# Substitutions in a nanobody against HypC

The target is HypC, a hydrogenase maturation protein from Clostridia. Its binding site combines strands, loops and a helix into a largely hydrophobic surface with a few charged side chains.

Target sequence: MCIAVPAQVIKVTENKALVNFGGVNIKVDTSLVDVLNIGDYILLHAGCAIEKLNKKEAQKTLELFEHILKDE

Starting nanobody: QVQLQESGGGLVQAGGSLRLSCAASGTISKVGLMGWYRQAPGKERELVAGIVLGAMPLYADSVKGRFTISRDNAKNTVYLQMNSLKPEDTAVYYCAVSRSILNLGPERIDYWGQGTQVTVSS

Modelled complex:
Amino acid sequence: MCIAVPAQVIKVTENKALVNFGGVNIKVDTSLVDVLNIGDYILLHAGCAIEKLNKKEAQKTLELFEHILKDE
Amino acid sequence: QVQLQESGGGLVQAGGSLRLSCAASGTISKVGLMGWYRQAPGKERELVAGIVLGAMPLYADSVKGRFTISRDNAKNTVYLQMNSLKPEDTAVYYCAVSRSILNLGPERIDYWGQGTQVTVSS
């Protein structure tokens, strides 16, 4: 099963970015996505940004994961 | 209640390796993260490596390429293989479980192990 999680870009360099996931800053490879800007959301998988998301998509995805974790 | 039992710490020379293990027991609901934090003297506890949603490994930049987190097939046990150890890796390493992925700061972690000392000498 392939799991990817939303994270927010806080710093961008040539082929890497620093992203925030859960309050933790993580350096990720960005070679699989086009131009990123500070504040953009991405899907993080295996140390790479694999897709860009808008804020609503990112928020819905995080809410879904939290719902699954809390589901009785 | 979840109980976390760590093992594998110790003293090692720079360039050496250690393997930490953490077994979880008790009543475990779904897990957002299970992994390892560390705390050096005078510093805040920081994430080292974790397995997010039971599947996705996550590493602090300072350990990426040197440390590998893995999970036992008989789940509820995680391992941290620490290679190419440096003196700056010296810290107490804590196993951690969170039931959420929204805040992985140490103040929001639901369960901690007792900690195991890792000391890397030059």

Numbering is sequential along each chain. At the start, the binder's CDR2 covers target I3, V5, F21, I26 and L44 and reaches F65 and L69 on the helix. CDR3 meets target F21, G22, L62, F65 and E66. All structures and binding effects here are inferred by computation, not observed. Each mutant is made from, and compared with, the best design so far.

## 1. G32E/L53I

Is the binder predicted to attach better after G32E/L53I? No, far less well. Binder L53 rests against target I3, F65 and L69, while binder G32 grazes L69. The mutant cannot be placed reliably. A carboxylate beside this nonpolar patch could be costly, as could altered branching at 53, but the two effects cannot be separated.

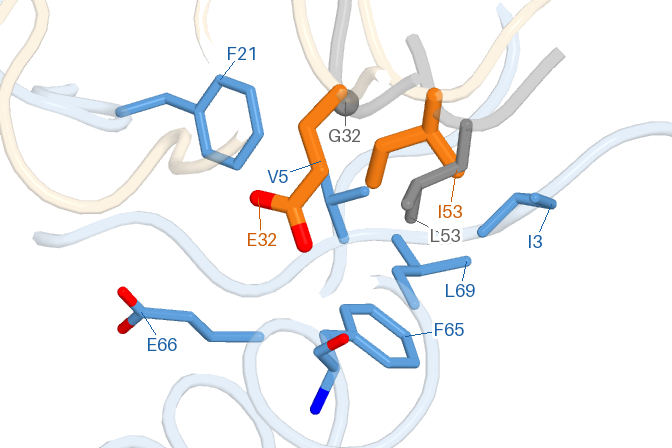
G32E/L53I, with old side chains gray, new ones orange, and target I3, V5, F21, F65, E66 and L69 blue. Here and below, any dashes link polar atoms that lie close in one sampled model; the text counts only contacts that most of the models share.

## 2. R108Y

Is R108Y likely to make the binder stickier? No, predicted binding is about unchanged, and R108 stays. Neither side chain at this CDR3 position makes lasting contact with the target, which may be why exchanging a charge for a ring matters little.

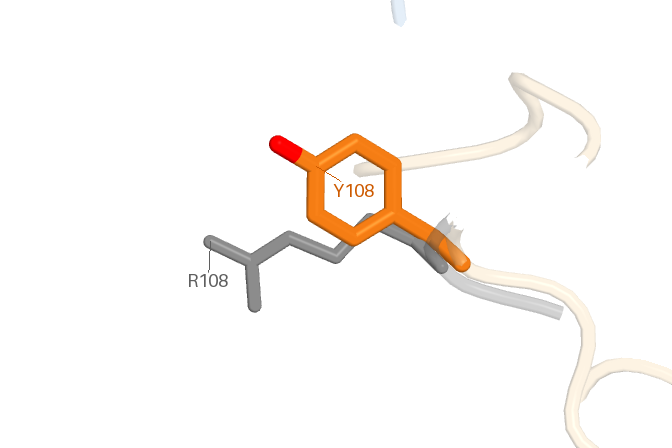
R108Y, with no target residue close enough to draw.

## 3. L58M/I101V

Does L58M/I101V gain or lose affinity? It loses predicted affinity. Binder L58 lies against target F21 and I26, and binder I101 against F21 and F65. No dependable model of the mutant complex emerges. Methionine is more flexible than leucine and valine is smaller than isoleucine, so either might loosen the packing around F21.

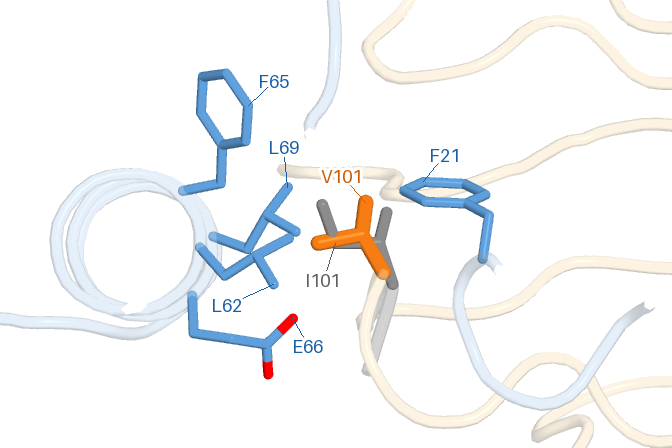
I101V with target F21, L62, F65, E66 and L69.

## 4. L53H/S100N

Does L53H/S100N raise binding? It doesn't; it lowers predicted binding sharply, leaving the binder's position uncertain. Histidine brings polarity to the patch of target I3, F65 and L69. Asparagine replaces binder S100, which hydrogen-bonds to target E66, and may not reproduce that geometry. Either substitution could be responsible.

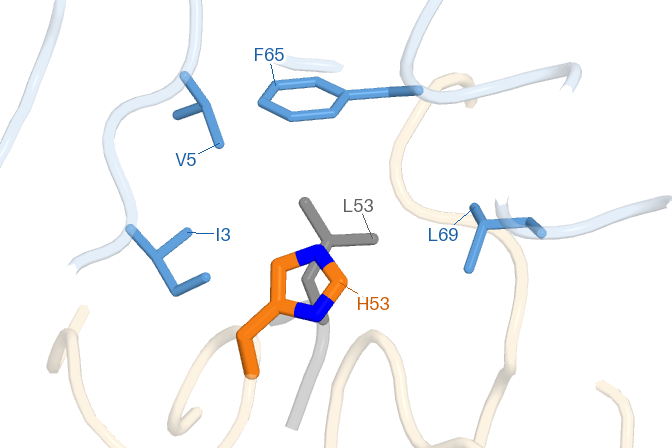
L53H with target I3, V5, F65 and L69.

## 5. L102H

After L102H, is the binder expected to attach better? No, less well. In CDR3, L102 leans on the target helix at L62 and E66. The histidine's contacts cannot be modelled with confidence, but a flat, polar ring probably suits that surface less than a branched hydrocarbon does.

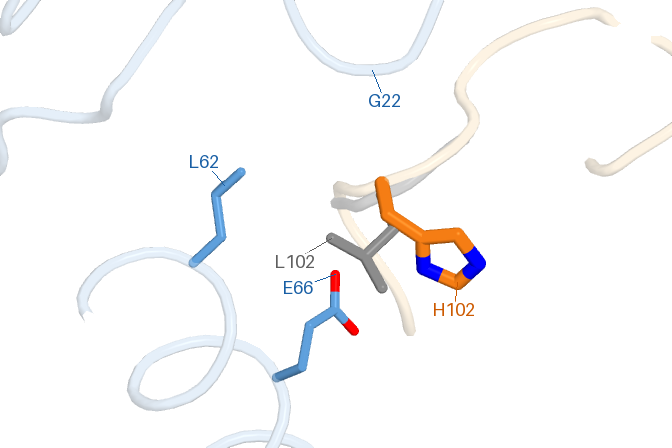
L102H with target G22, L62 and E66.

## 6. L102F

Is L102F likely to make the binder stickier? No, it is predicted to be far less sticky, with no reliable bound arrangement. Phenylalanine is hydrophobic like leucine, so the spot beside target L62 and E66 seems to select for size and shape too. The starting design remains the best so far.

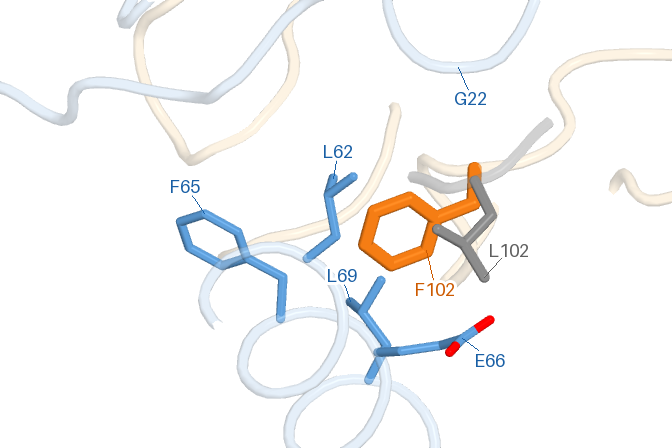
L102F with target G22, L62, F65, E66 and L69.

## 7. L58I

Does L58I gain or lose affinity? It gains predicted affinity and is carried forward. Isoleucine keeps this CDR2 position's contacts with target F21 and I26, while binder L104 adds packing against target G22 and V24. Moving the branch nearer the backbone may let the binder settle more closely over these strands.

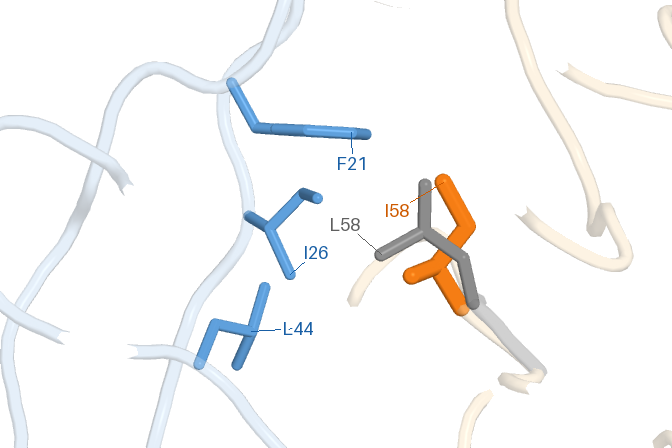
L58I with target F21, I26 and L44.

## 8. L104Y

Does L104Y raise binding? It doesn't; computed binding falls steeply. Binder L104 fits against target F21, G22 and V24, and shares a backbone hydrogen bond with G22. The mutant finds no convincing placement. Tyrosine's bulk may hold the chains apart where their backbones need to meet.

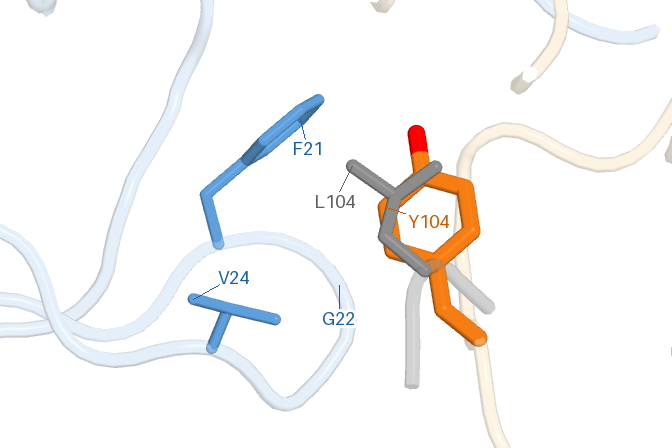
L104Y with target F21, G22 and V24.

## 9. L102M/G105Y

Is attachment predicted to improve with L102M/G105Y? No, it is far worse, and the new contacts are uncertain. Methionine changes the shape offered to target L62 and E66. Tyrosine adds a large ring where binder G105 only brushes target G22 and V24, and restricts the backbone. Either or both could unsettle CDR3.

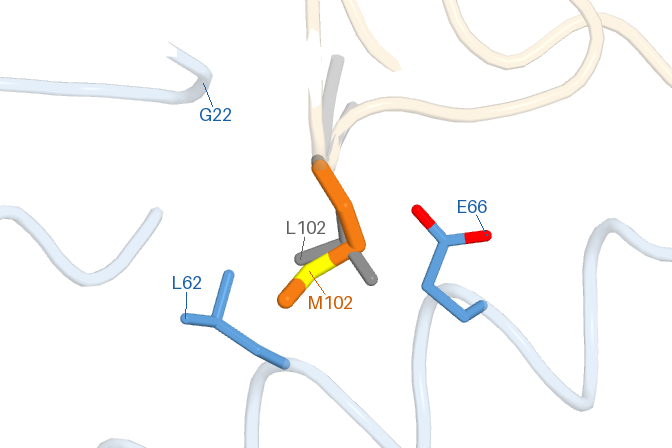
L102M with target G22, L62 and E66.

## 10. S98K

Is S98K likely to make the binder stickier? No, it is predicted to be far less sticky. Binder S98, in CDR3, has no persistent contact with the target, yet the mutant cannot be positioned with confidence. The contacts do not explain this loss.

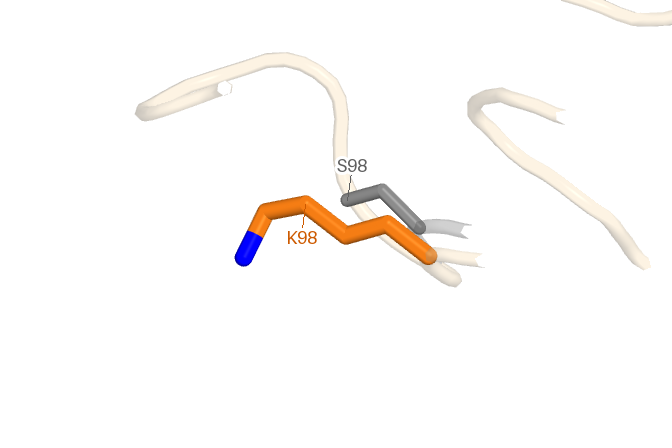
S98K, with no target residue close enough to draw.

## 11. V31I

Does V31I gain or lose affinity? Neither; predicted affinity is about the same, so V31 stays. Both side chains at this CDR1 position only skim target L69, and the extra carbon apparently adds little useful packing.

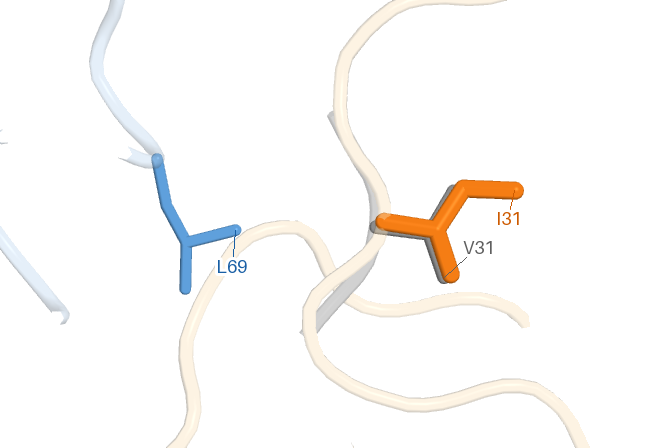
V31I with target L69.

## 12. I101T

Does I101T raise binding? It doesn't; it greatly lowers predicted binding. Binder I101 contacts target F21 and F65, and its backbone hydrogen-bonds to target E66. With threonine, the modelled complex is unreliable. Threonine keeps the branching but is shorter and carries a hydroxyl, suggesting that these aromatic rings need a larger, fully nonpolar partner.

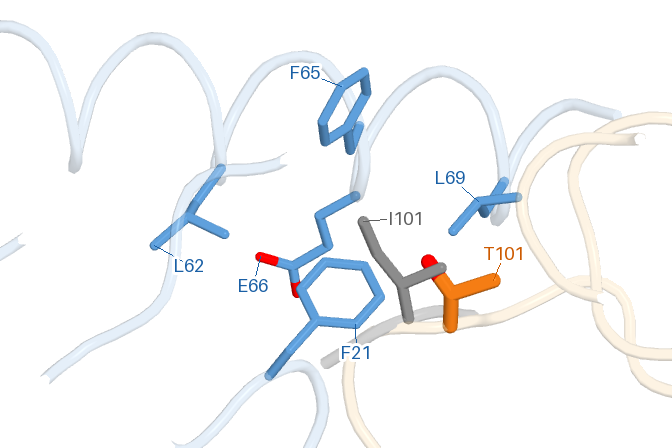
I101T with target F21, L62, F65, E66 and L69.

## 13. K30G/S98K

Is the binder predicted to attach better after K30G/S98K? Yes, and both substitutions are carried forward. In CDR1, K30 lies along target I68 and L69 and hydrogen-bonds to the I68 backbone. G30 instead makes a backbone hydrogen bond to target E72. Binder I101 gains contact with target L62, and binder N103 gains a backbone hydrogen bond with target G22.

Binder K98, like the serine before it, has no regular target partner. Since S98K alone fares far worse on the same background, K30G makes the difference, perhaps by freeing CDR1 to rearrange. Its effect without K98 is untested.

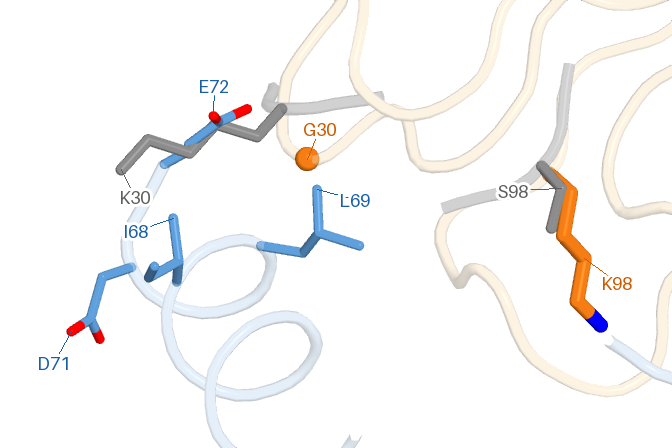
K30G/S98K with target I68, L69, D71 and E72.

## 14. V52T

Is V52T likely to make the binder stickier? No, it is predicted to be much less sticky, and its placement becomes doubtful. Binder V52, in CDR2, presses on target F21. Threonine has nearly the same shape, so the likely cost is putting a hydroxyl where a methyl group suits the ring.

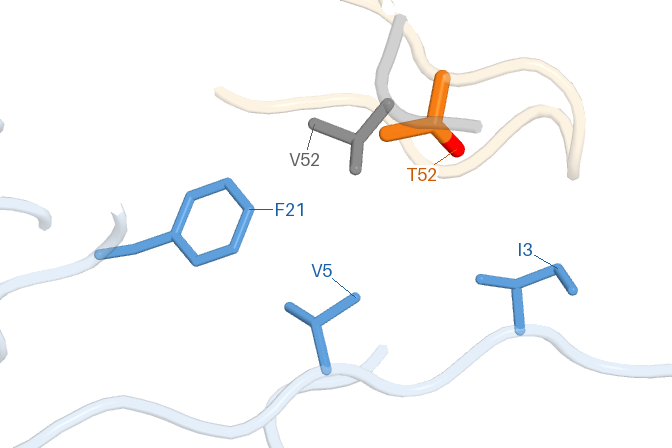
V52T laid onto the earlier design's pose, with target I3, V5 and F21.

## 15. V31I

With K30G/S98K in place, does V31I gain or lose affinity? Neither; computed affinity hardly moves, and valine stays. Both side chains make only glancing contact with target L69 and E72. Binder L104 loses its packing against target V24, at no evident cost.

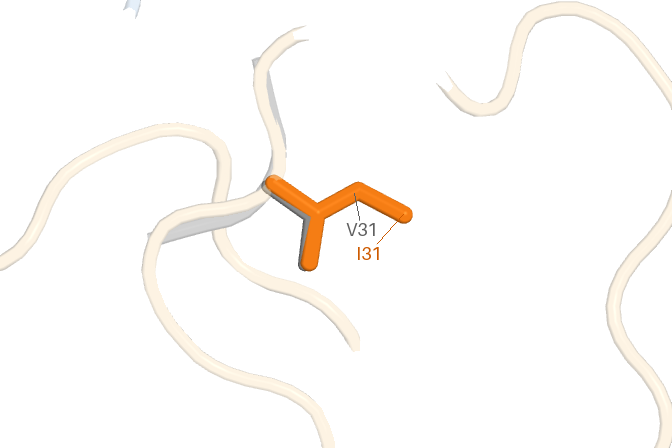
V31I, with no target residue close enough to draw.

## 16. I109A

Does I109A raise binding? It does in the prediction, and it is carried forward. Neither residue at this CDR3 position consistently touches the target, and the backbone hydrogen bond between binder N103 and target G22 disappears. The contacts do not explain the gain, though an indirect effect on loop shape is possible.

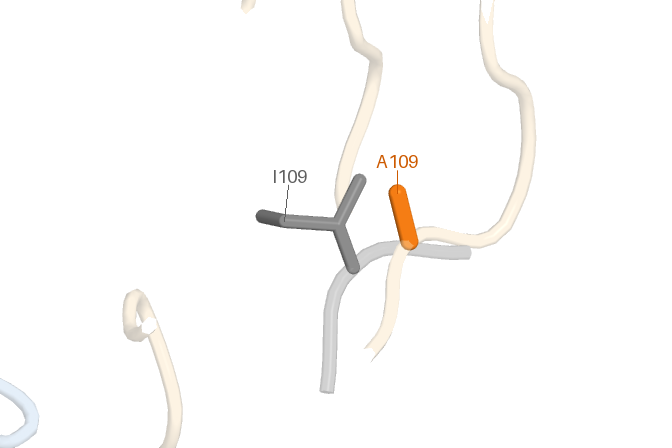
I109A, with no target residue close enough to draw.

## 17. S29T/S100W

Is the binder expected to attach better after S29T/S100W? No, far less well, with no trustworthy bound structure. Binder S29 sits against target E72, and binder S100 hydrogen-bonds to target E66. Tryptophan removes that hydroxyl and may crowd the helix, but the added methyl at 29 could also contribute.

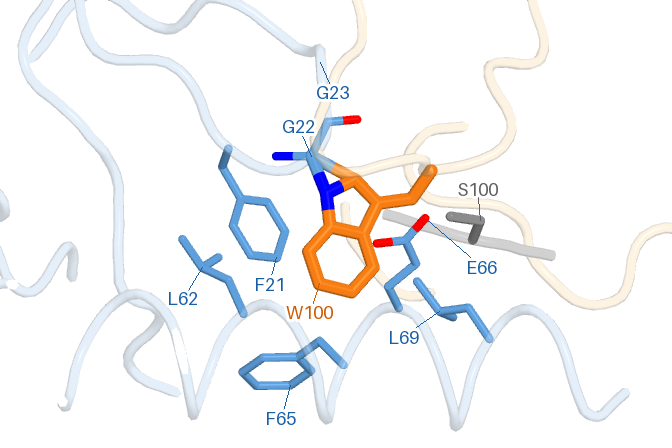
S100W with target F21, G22, G23, L62, F65, E66 and L69.

## The final design

The best design overall is K30G/L58I/S98K/I109A. It is predicted to bind far better than the start, with moderate confidence in the modelled interface.

Final sequence: QVQLQESGGGLVQAGGSLRLSCAASGTISGVGLMGWYRQAPGKERELVAGIVLGAMPIYADSVKGRFTISRDNAKNTVYLQMNSLKPEDTAVYYCAVKRSILNLGPERADYWGQGTQVTVSS

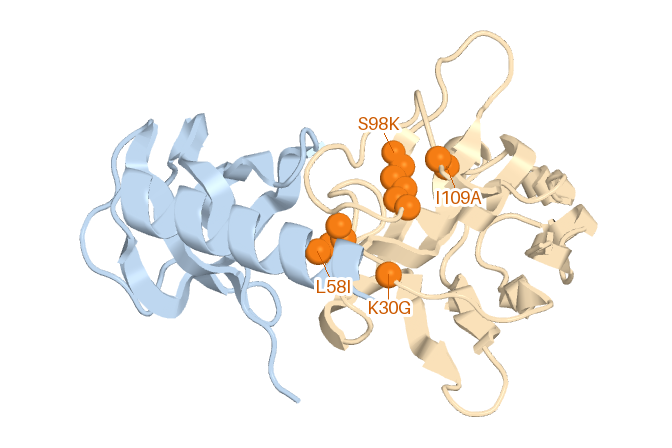
The final complex, with the target pale blue, the binder pale orange, and side chains that differ from the start as orange spheres.

## What HypC wants from a binder

The predictions favor branched aliphatic side chains around target F21 and its neighbors: binder V52, I101 and L104 on the ring, and I58 on target I26. Binder L53 and L102 extend this packing along the helix, while binder L47, A55 and M56 cover target V24, I3, V5 and L44.

The favored polar contacts link binder S100 and the I101 backbone to target E66, and the binder's L104 backbone to target G22. In the framework, D61 forms a salt bridge with target K27, and K64 hydrogen-bonds to that residue's backbone. Outside the core, the predictions favor alanine at binder 109 and glycine at 30 together with lysine at 98.

They disfavor polar threonine at binder 52 or 101, rings at 102 or 104, and K98 while K30 remains. Substitutions at 53 and 100 also fare poorly, though only tested in pairs, so leucine and serine are the cautious choices there.